# A nanobody against a DUF192 domain-containing protein

The target, a DUF192 domain-containing protein: MKHAHLIHRGERRGVKVEVANTPFERMRGLLGRAGLDTDRALWLEACNAVHTFGMRFPIDVVFIDRRGCVLSVHYNVARARMLVCWRARSTLEMRAHAAQAWCIEVGDMLEWSASS

The starting nanobody (VHH): DVQLVESGGGLVQPGGSLRLSCAASGRTISNFLMGWFRQAPGKEREFVVAIQPDGTTTDAVSLEGRFTISRDNAKNTVYLQINSLRPEDTAVYYCASREGRGFFRGRVEALFDYWGQGTLVTVSS

A model of the two together, with the target as the first chain:
């Protein structure tokens, strides 16, 4: 996966992002992981749907439109759920409560910047 | 192969209700993910709701719970109940399916293998 940093409201945050941009990377997601630190996230490109089946920990889900605008934020998503946001072009998965901790809100602009 | 035929579309007034049917043939659908999509004139086809083989449902977060999917495996049929109809619900409604569960991260429309021909719902004052 590509490694990047989260850009939030035009500013680089201390959130490290893994970018999943192939069908296999998206399908794998966070499966098999014991957890995810609050300063790490998974950015799924070409993604308007996610699920939590087989997950070992709860997550926050952020749906993002093609311009990078946050469409919805779903906190502490229960296991065995599927979420769909039709307008989304990307989805960010974070540890449960991390979206709140980083103050990610509907209407915010999110991007990622590749690590060098 | 699975063939899907939608029915029950028609003209309805705002605030009304309508139940669409999707009759499946070729295979029994008890182990299928079943879903409904719609396409308004001039717009992209959009996800409405889906039901897993175990009965778990997922609807699009923007649709306010007005759309309910159910299945009747004995009749090899799924239904879409549409309540509190609005003019923006005017669209061709498509039934879609795939064998097995639909655990997916990506574009939800890519999950479905079989599609019906659609049934038109028109909501007018």
């Amino acid at each position: 996966m590509k490694h990047a940093h989260l850009i939030h409201r035009g500013e680089r945050r201390g959130v490290k992002v893994e970018v999943a941009n192939t069908p296999f990377e998206r399908m794998r997601g966070l499966l098999g992981r014991a957890g995810l630190d609050t300063d790490r996230a998974l950015w799924l490109e070409a993604c308007n749907a996610v699920h939590t089946f087989g997950m070992r920990f709860p997550i926050d889900v952020v749906f993002i439109d093609r311009r990078g605008c946050v469409l919805s934020v779903h906190y502490n998503v229960a296991r065995a759920r599927m979420l769909v946001c039709w307008r989304a072009r990307s989805t960010l998965e974070m540890r449960a409560h991390a979206a709140q901790a980083w103050c990610i809100e509907v209407g915010d602009m999110l991007e990622w910047s590749a690590s060098s | 192969d699975v063939q899907l035929v939608e029915s029950g579309g028609g003209l309805v007034q705002p605030g009304g209700s309508l139940r669409l049917s999707c009759a499946a043939s070729g295979r029994t659908i008890s182990n299928f993910l079943m879903g409904w999509f719609r396409q308004a004139p001039g717009k992209e086809r959009e996800f409405v709701v889906a039901i897993q083989p175990d009965g778990t449902t997922t609807d699009a977060v923007s649709l306010e719970g007005r759309f309910t999917i159910s299945r009747d495996n004995a009749k090899n049929t799924v239904y879409l109940q549409i309540n509190s109809l609005r003019p923006e619900d005017t669209a061709v409604y498509y039934c879609a399916s795939r064998e097995g569960r639909g655990f997916f991260r990506g574009r939800v429309e890519a999950l479905f293998d079989y599609w019906g021909q659609g049934t038109l719902v028109t909501v007018s004052s």

The site centred on the target's strand from N48 to H51. Around it lay a helix carrying R26 and M27, loops carrying L31, F53 and M55, the acidic E93, and a hydrophobic patch of M82, V84 and W86. The starting nanobody laid its CDR3 loop along the strand, while CDR2 and the framework leaned on the patch. Numbering is sequential along each chain and follows no antibody scheme.

However plausible they look, the structures and binding effects described here were computed, not measured.

## CDR2 and the hydrophobic patch

The first step was Q52→E, in CDR2, and the variant was predicted to bind more tightly. The glutamine had only grazed the target's M82, whereas the glutamate made a hydrogen bond to target H51. A carboxylate is a good partner for a histidine ring, which may explain the gain, although other contacts shifted too. In CDR3, R101 settled against target F53, and F103 against target M27 and L31. The framework gave up its salt bridge from E44 to target R89 and some packing against target H74 and W86. This design became the running best.

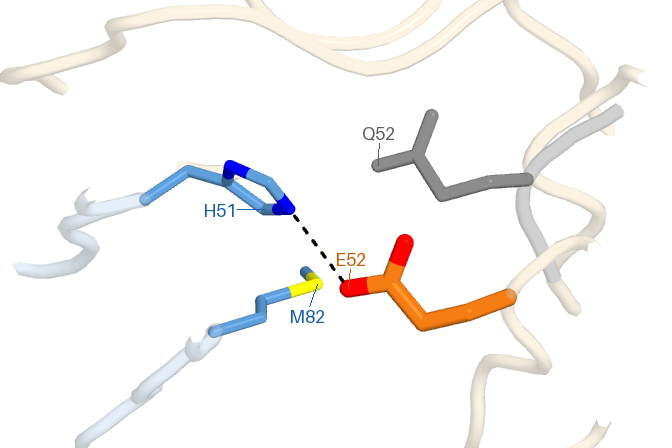
Q52→E beside the target's H51 and M82, with the old side chain in gray, the new one in orange and target residues in blue. In every panel, a dashed line is a polar contact in that particular model; some don't hold up in repeat predictions, and the text doesn't count them.

Next, V108→E in CDR3 came out far behind in the prediction. The valine had nestled among the target's A49, V84 and W86, with its backbone hydrogen-bonded to N48. The variant could not be placed reliably, so its contacts are unknown, but burying a charge among nonpolar side chains is likely to be costly. Valine stayed.

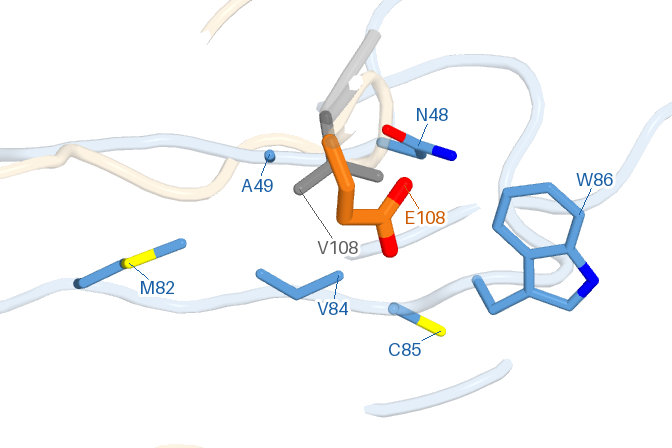
V108→E, laid onto the earlier design's pose, among the target's N48, A49, V84 and W86.

## CDR3 along the helix, loops and strand

The CDR3 mutation G102→Q came out ahead in the prediction and was kept. The glycine had made a backbone hydrogen bond to target H51, while the glutamine only brushed H51 and F53. The binder's R107 also lost its contact with target A46. These contacts do not explain the improvement.

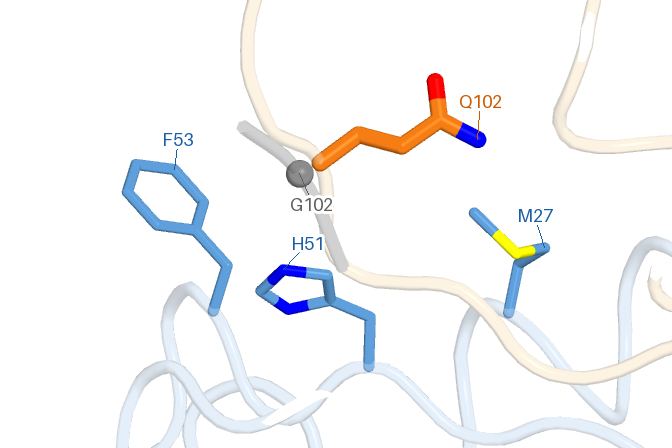
G102→Q with the target's M27, H51 and F53.

One residue along, F103→K was predicted to bind more weakly than the running best and was dropped. The phenyl ring had rested against the target's M27, L31 and M55. Lysine kept M27 and hydrogen-bonded to its backbone, but let go of the other two, and the binder's E52 lost its packing against target H51. A thin, charged chain probably covered this greasy surface less well than a ring.

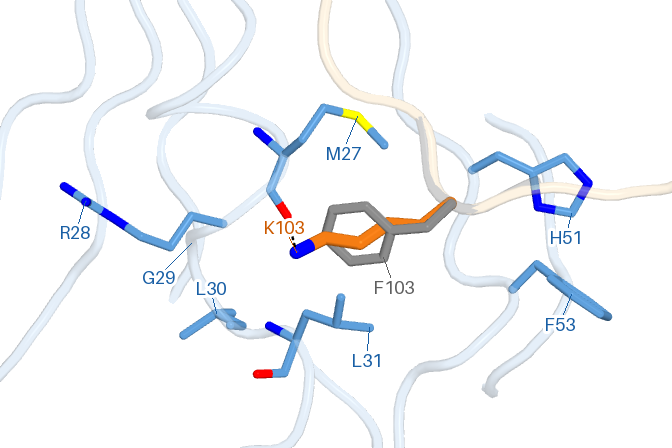
F103→K with the target's M27, L30, L31 and F53.

With F104→L, also in CDR3, predicted binding was much weaker, so phenylalanine remained. Leucine preserved the main-chain hydrogen bond with target H51 but no longer lay against A49. Elsewhere, the binder's T58 came off target M82, and the backbone of R105 lost a hydrogen bond to target R26. The ring's size and flat shape may have helped to seat the loop, since hydrophobicity alone was not enough.

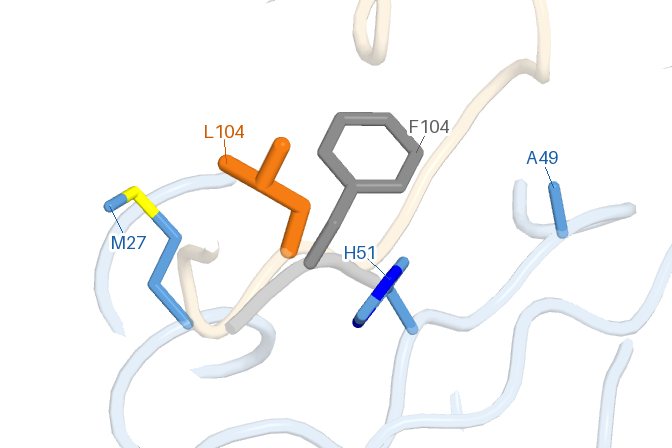
F104→L with the target's M27, A49 and H51.

Further along CDR3, R107→T left the prediction essentially unchanged and was not adopted. The arginine had touched target N48 while sitting close to another positive charge, target R89. Threonine removed that charge but made only glancing contact with the target's A46, N48 and A49. The packing of binder E52 on target H51 and the bond from binder R105 to target R26 also disappeared, which suggests that neither loss accounted for the previous two results.

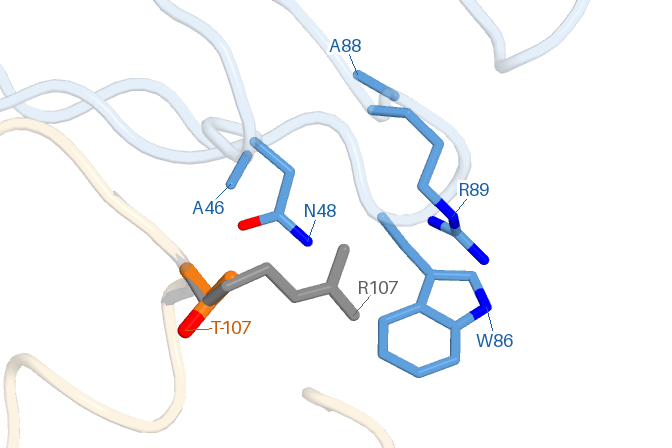
R107→T with the target's A46, N48 and R89.

Back at position 103, F103→Y was predicted to bind more tightly. Tyrosine retained the ring's contacts with the target's M27, L31 and M55, and added a hydrogen bond to the backbone of L30 and a main-chain one with F53. Only the bond from binder R105 to target R26 was lost. Unlike lysine, tyrosine supplied a polar group without sacrificing the packing, which is the likely reason for the gain. Y103 joined E52 and Q102 in the running best.

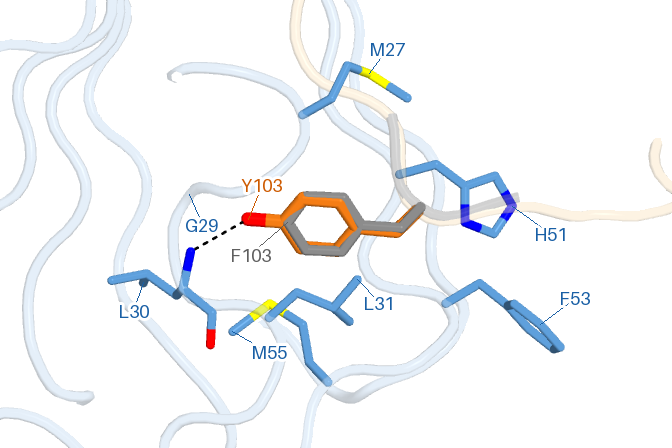
F103→Y with the target's M27, L30, L31, F53 and M55.

## CDR3 between the target's E93 and W86

R105→Y fell far behind the running best in the prediction and was discarded. The arginine had reached among the target's R26, L44 and V50, hydrogen-bonding to the backbone of H51 and forming a salt bridge with E93. No dependable binding mode emerged for the variant. A rigid, neutral ring presumably could not stand in for a long, flexible chain with a charged tip.

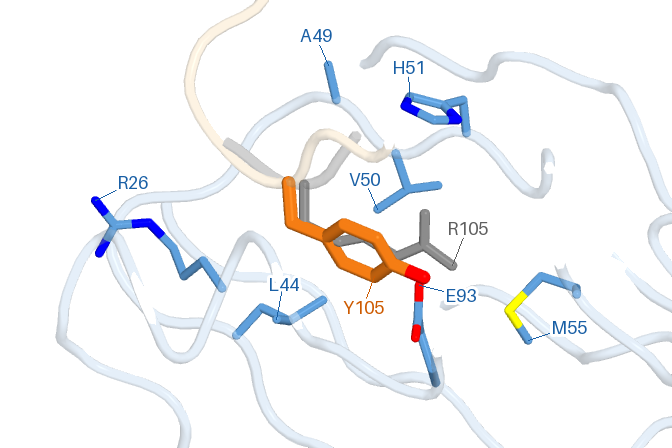
R105→Y with the target's R26, L44, V50, H51 and E93.

Its neighbour G106→L was predicted to bind much more weakly. The glycine had made main-chain hydrogen bonds with the target's N48 and A49, and the leucine variant's position on the target was uncertain. So close to the strand there may have been no room for a side chain, or the loop may have needed backbone angles that only glycine adopts easily. Glycine was retained.

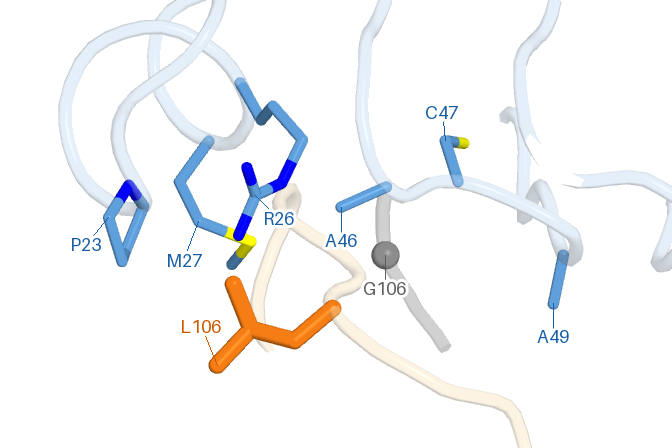
G106→L, laid onto the earlier design's pose, with the target's R26, M27, C47 and A49.

The following step, V108→P, also came out far behind in the prediction and was set aside. It gave no trustworthy complex to inspect. Proline restricts the backbone and lacks an amide hydrogen, so it could have disturbed both valine's bond to target N48 and its fit against A49, V84 and W86. Taken with the glutamate result, this suggested that shape mattered here as well as nonpolar character.

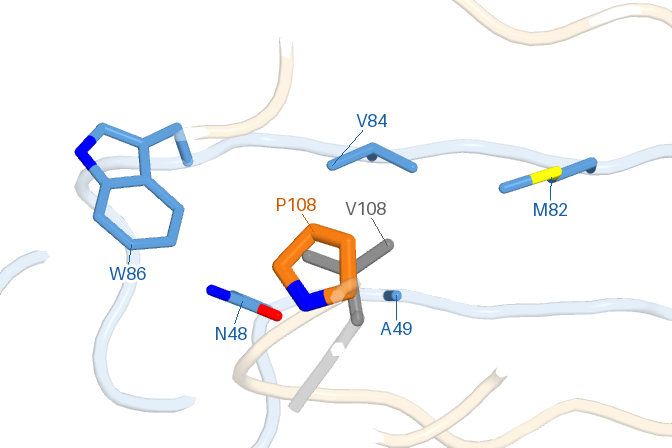
V108→P, laid onto the earlier design's pose, with the target's N48, A49, V84 and W86.

Much weaker binding was predicted for R105→I, and the running best stood. The variant's placement was unreliable, but a short, branched hydrocarbon cannot reproduce arginine's salt bridge to target E93 or its hydrogen bond to H51. Offering a nonpolar partner to the target's L44 and V50 was apparently insufficient.

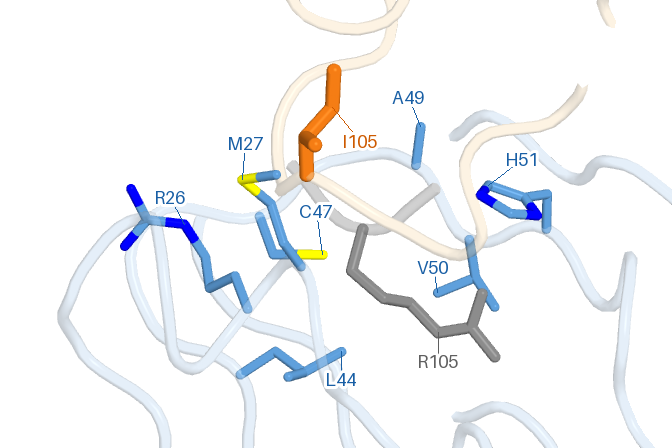
R105→I with the target's R26, L44, V50 and H51.

G106→Q finished far behind in the prediction and was not kept. Where glycine had paired with the backbone of the target's N48 and A49, no well-defined arrangement was found for glutamine. A polar side chain had now fared like a nonpolar one, pointing to space or backbone geometry as the constraint.

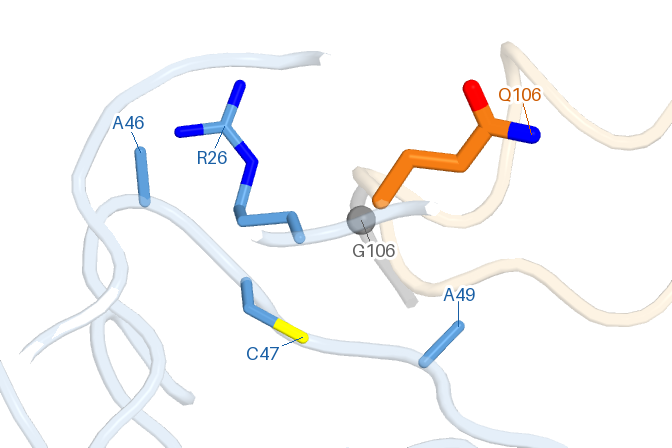
G106→Q with the target's R26, A46, C47 and A49.

With R107→K, the design was predicted to bind about as tightly as before, and arginine stayed. In the running best, the arginine's only notable feature was its nearness to the like-charged target R89; lysine instead lay against target A46. As threonine had also made little difference, this side chain probably contributed little.

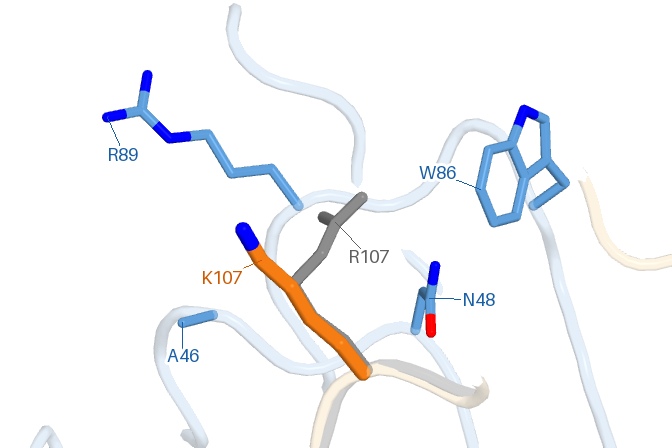
R107→K with the target's A46, N48, W86 and R89.

## CDR2 and CDR3 around the target's H51

In CDR2, E52→Y was predicted to bind far more weakly and was rejected. Tyrosine exchanged the hydrogen bond to target H51 for packing against M82, while the binder's A50 lost its own contact with that methionine. The backbone of binder Q102 picked up a bond to H51, evidently without compensating. The ring seemed to displace an existing contact at the price of a useful polar one.

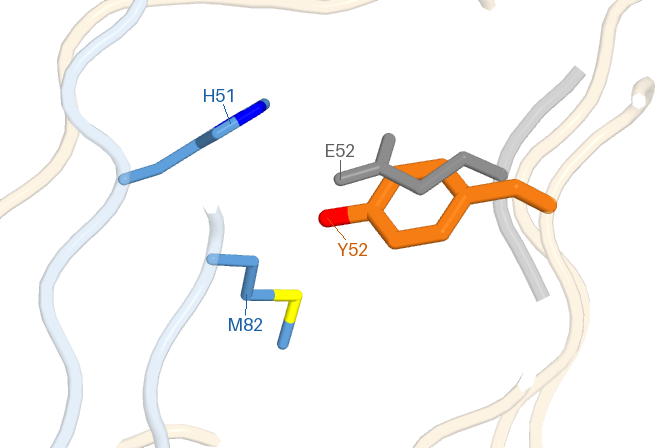
E52→Y with the target's H51 and M82.

The CDR3 mutation R105→Q came out far behind in the prediction, leaving arginine in place. Again the complex was too uncertain to read. Glutamine can donate hydrogen bonds, but it is shorter than arginine and cannot form a salt bridge with target E93. All three replacements removed the positive charge, making that a likely cause, though none separated charge from reach and shape.

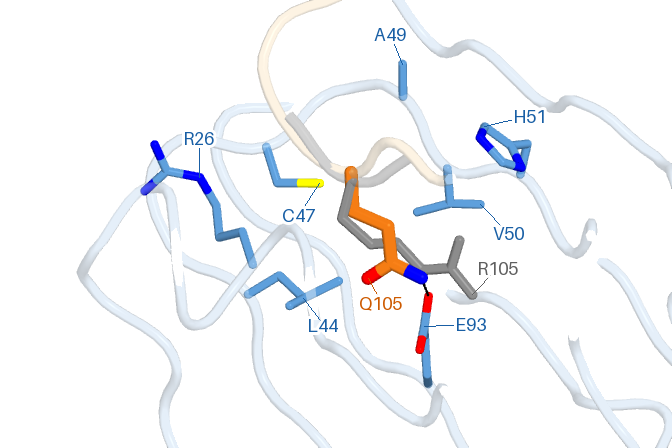
R105→Q with the target's R26, L44, V50, H51 and E93.

For E52→W in CDR2, predicted binding was much weaker, and glutamate was retained. Tryptophan lay against the target's H51 and M82 but lacked glutamate's hydrogen bond. Although binder Q102 again gained a backbone bond to H51, the binder's F47 and A50 both left target M82, and Y103 lost its main-chain bond with target F53. As with tyrosine, a bulky ring appeared to unsettle the surrounding contacts.

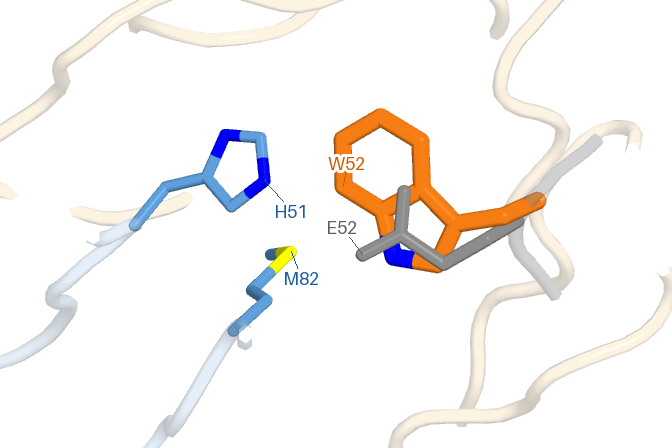
E52→W with the target's H51 and M82.

## The whole interface

The best design carried Q52→E, G102→Q and F103→Y. It was predicted to bind far more tightly than the start, with a confidently modelled interface.

Its sequence: DVQLVESGGGLVQPGGSLRLSCAASGRTISNFLMGWFRQAPGKEREFVVAIEPDGTTTDAVSLEGRFTISRDNAKNTVYLQINSLRPEDTAVYYCASREGRQYFRGRVEALFDYWGQGTLVTVSS

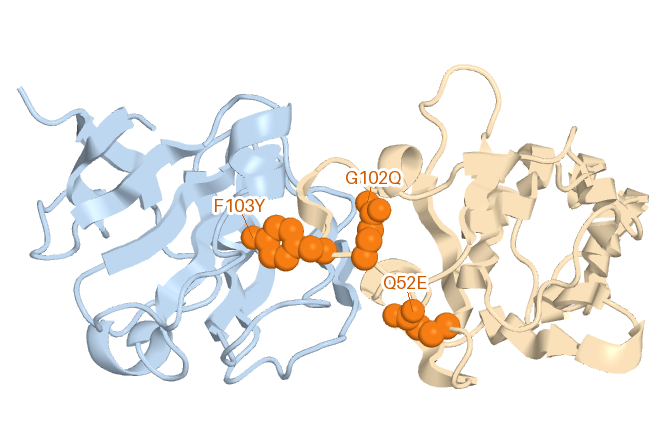
The final complex, with the target in pale blue, the binder in pale orange and the side chains that differ from the start as orange spheres.

The predictions favoured a CDR3 that paired its backbone with the target's N48, A49, H51 and F53 and anchored itself with particular side chains. These were tyrosine at 103, packing against target M27, L31 and M55 while bonding to L30; phenylalanine at 104, over target M27 and A49; arginine at 105, reaching target E93; and valine at 108, against target A49, V84 and W86. Position 106 did best as glycine. In CDR2, glutamate at 52 suited target H51, while the binder's L33, F47, A50 and L111 covered target M82. Glutamine was preferred to glycine at 102 for no evident reason, and 107 tolerated both alternatives tried.

The changes to avoid, on these predictions, were a large aromatic at 52, losing the ring at 103 or 104, a neutral residue at 105, a side chain at 106, and glutamate or proline at 108.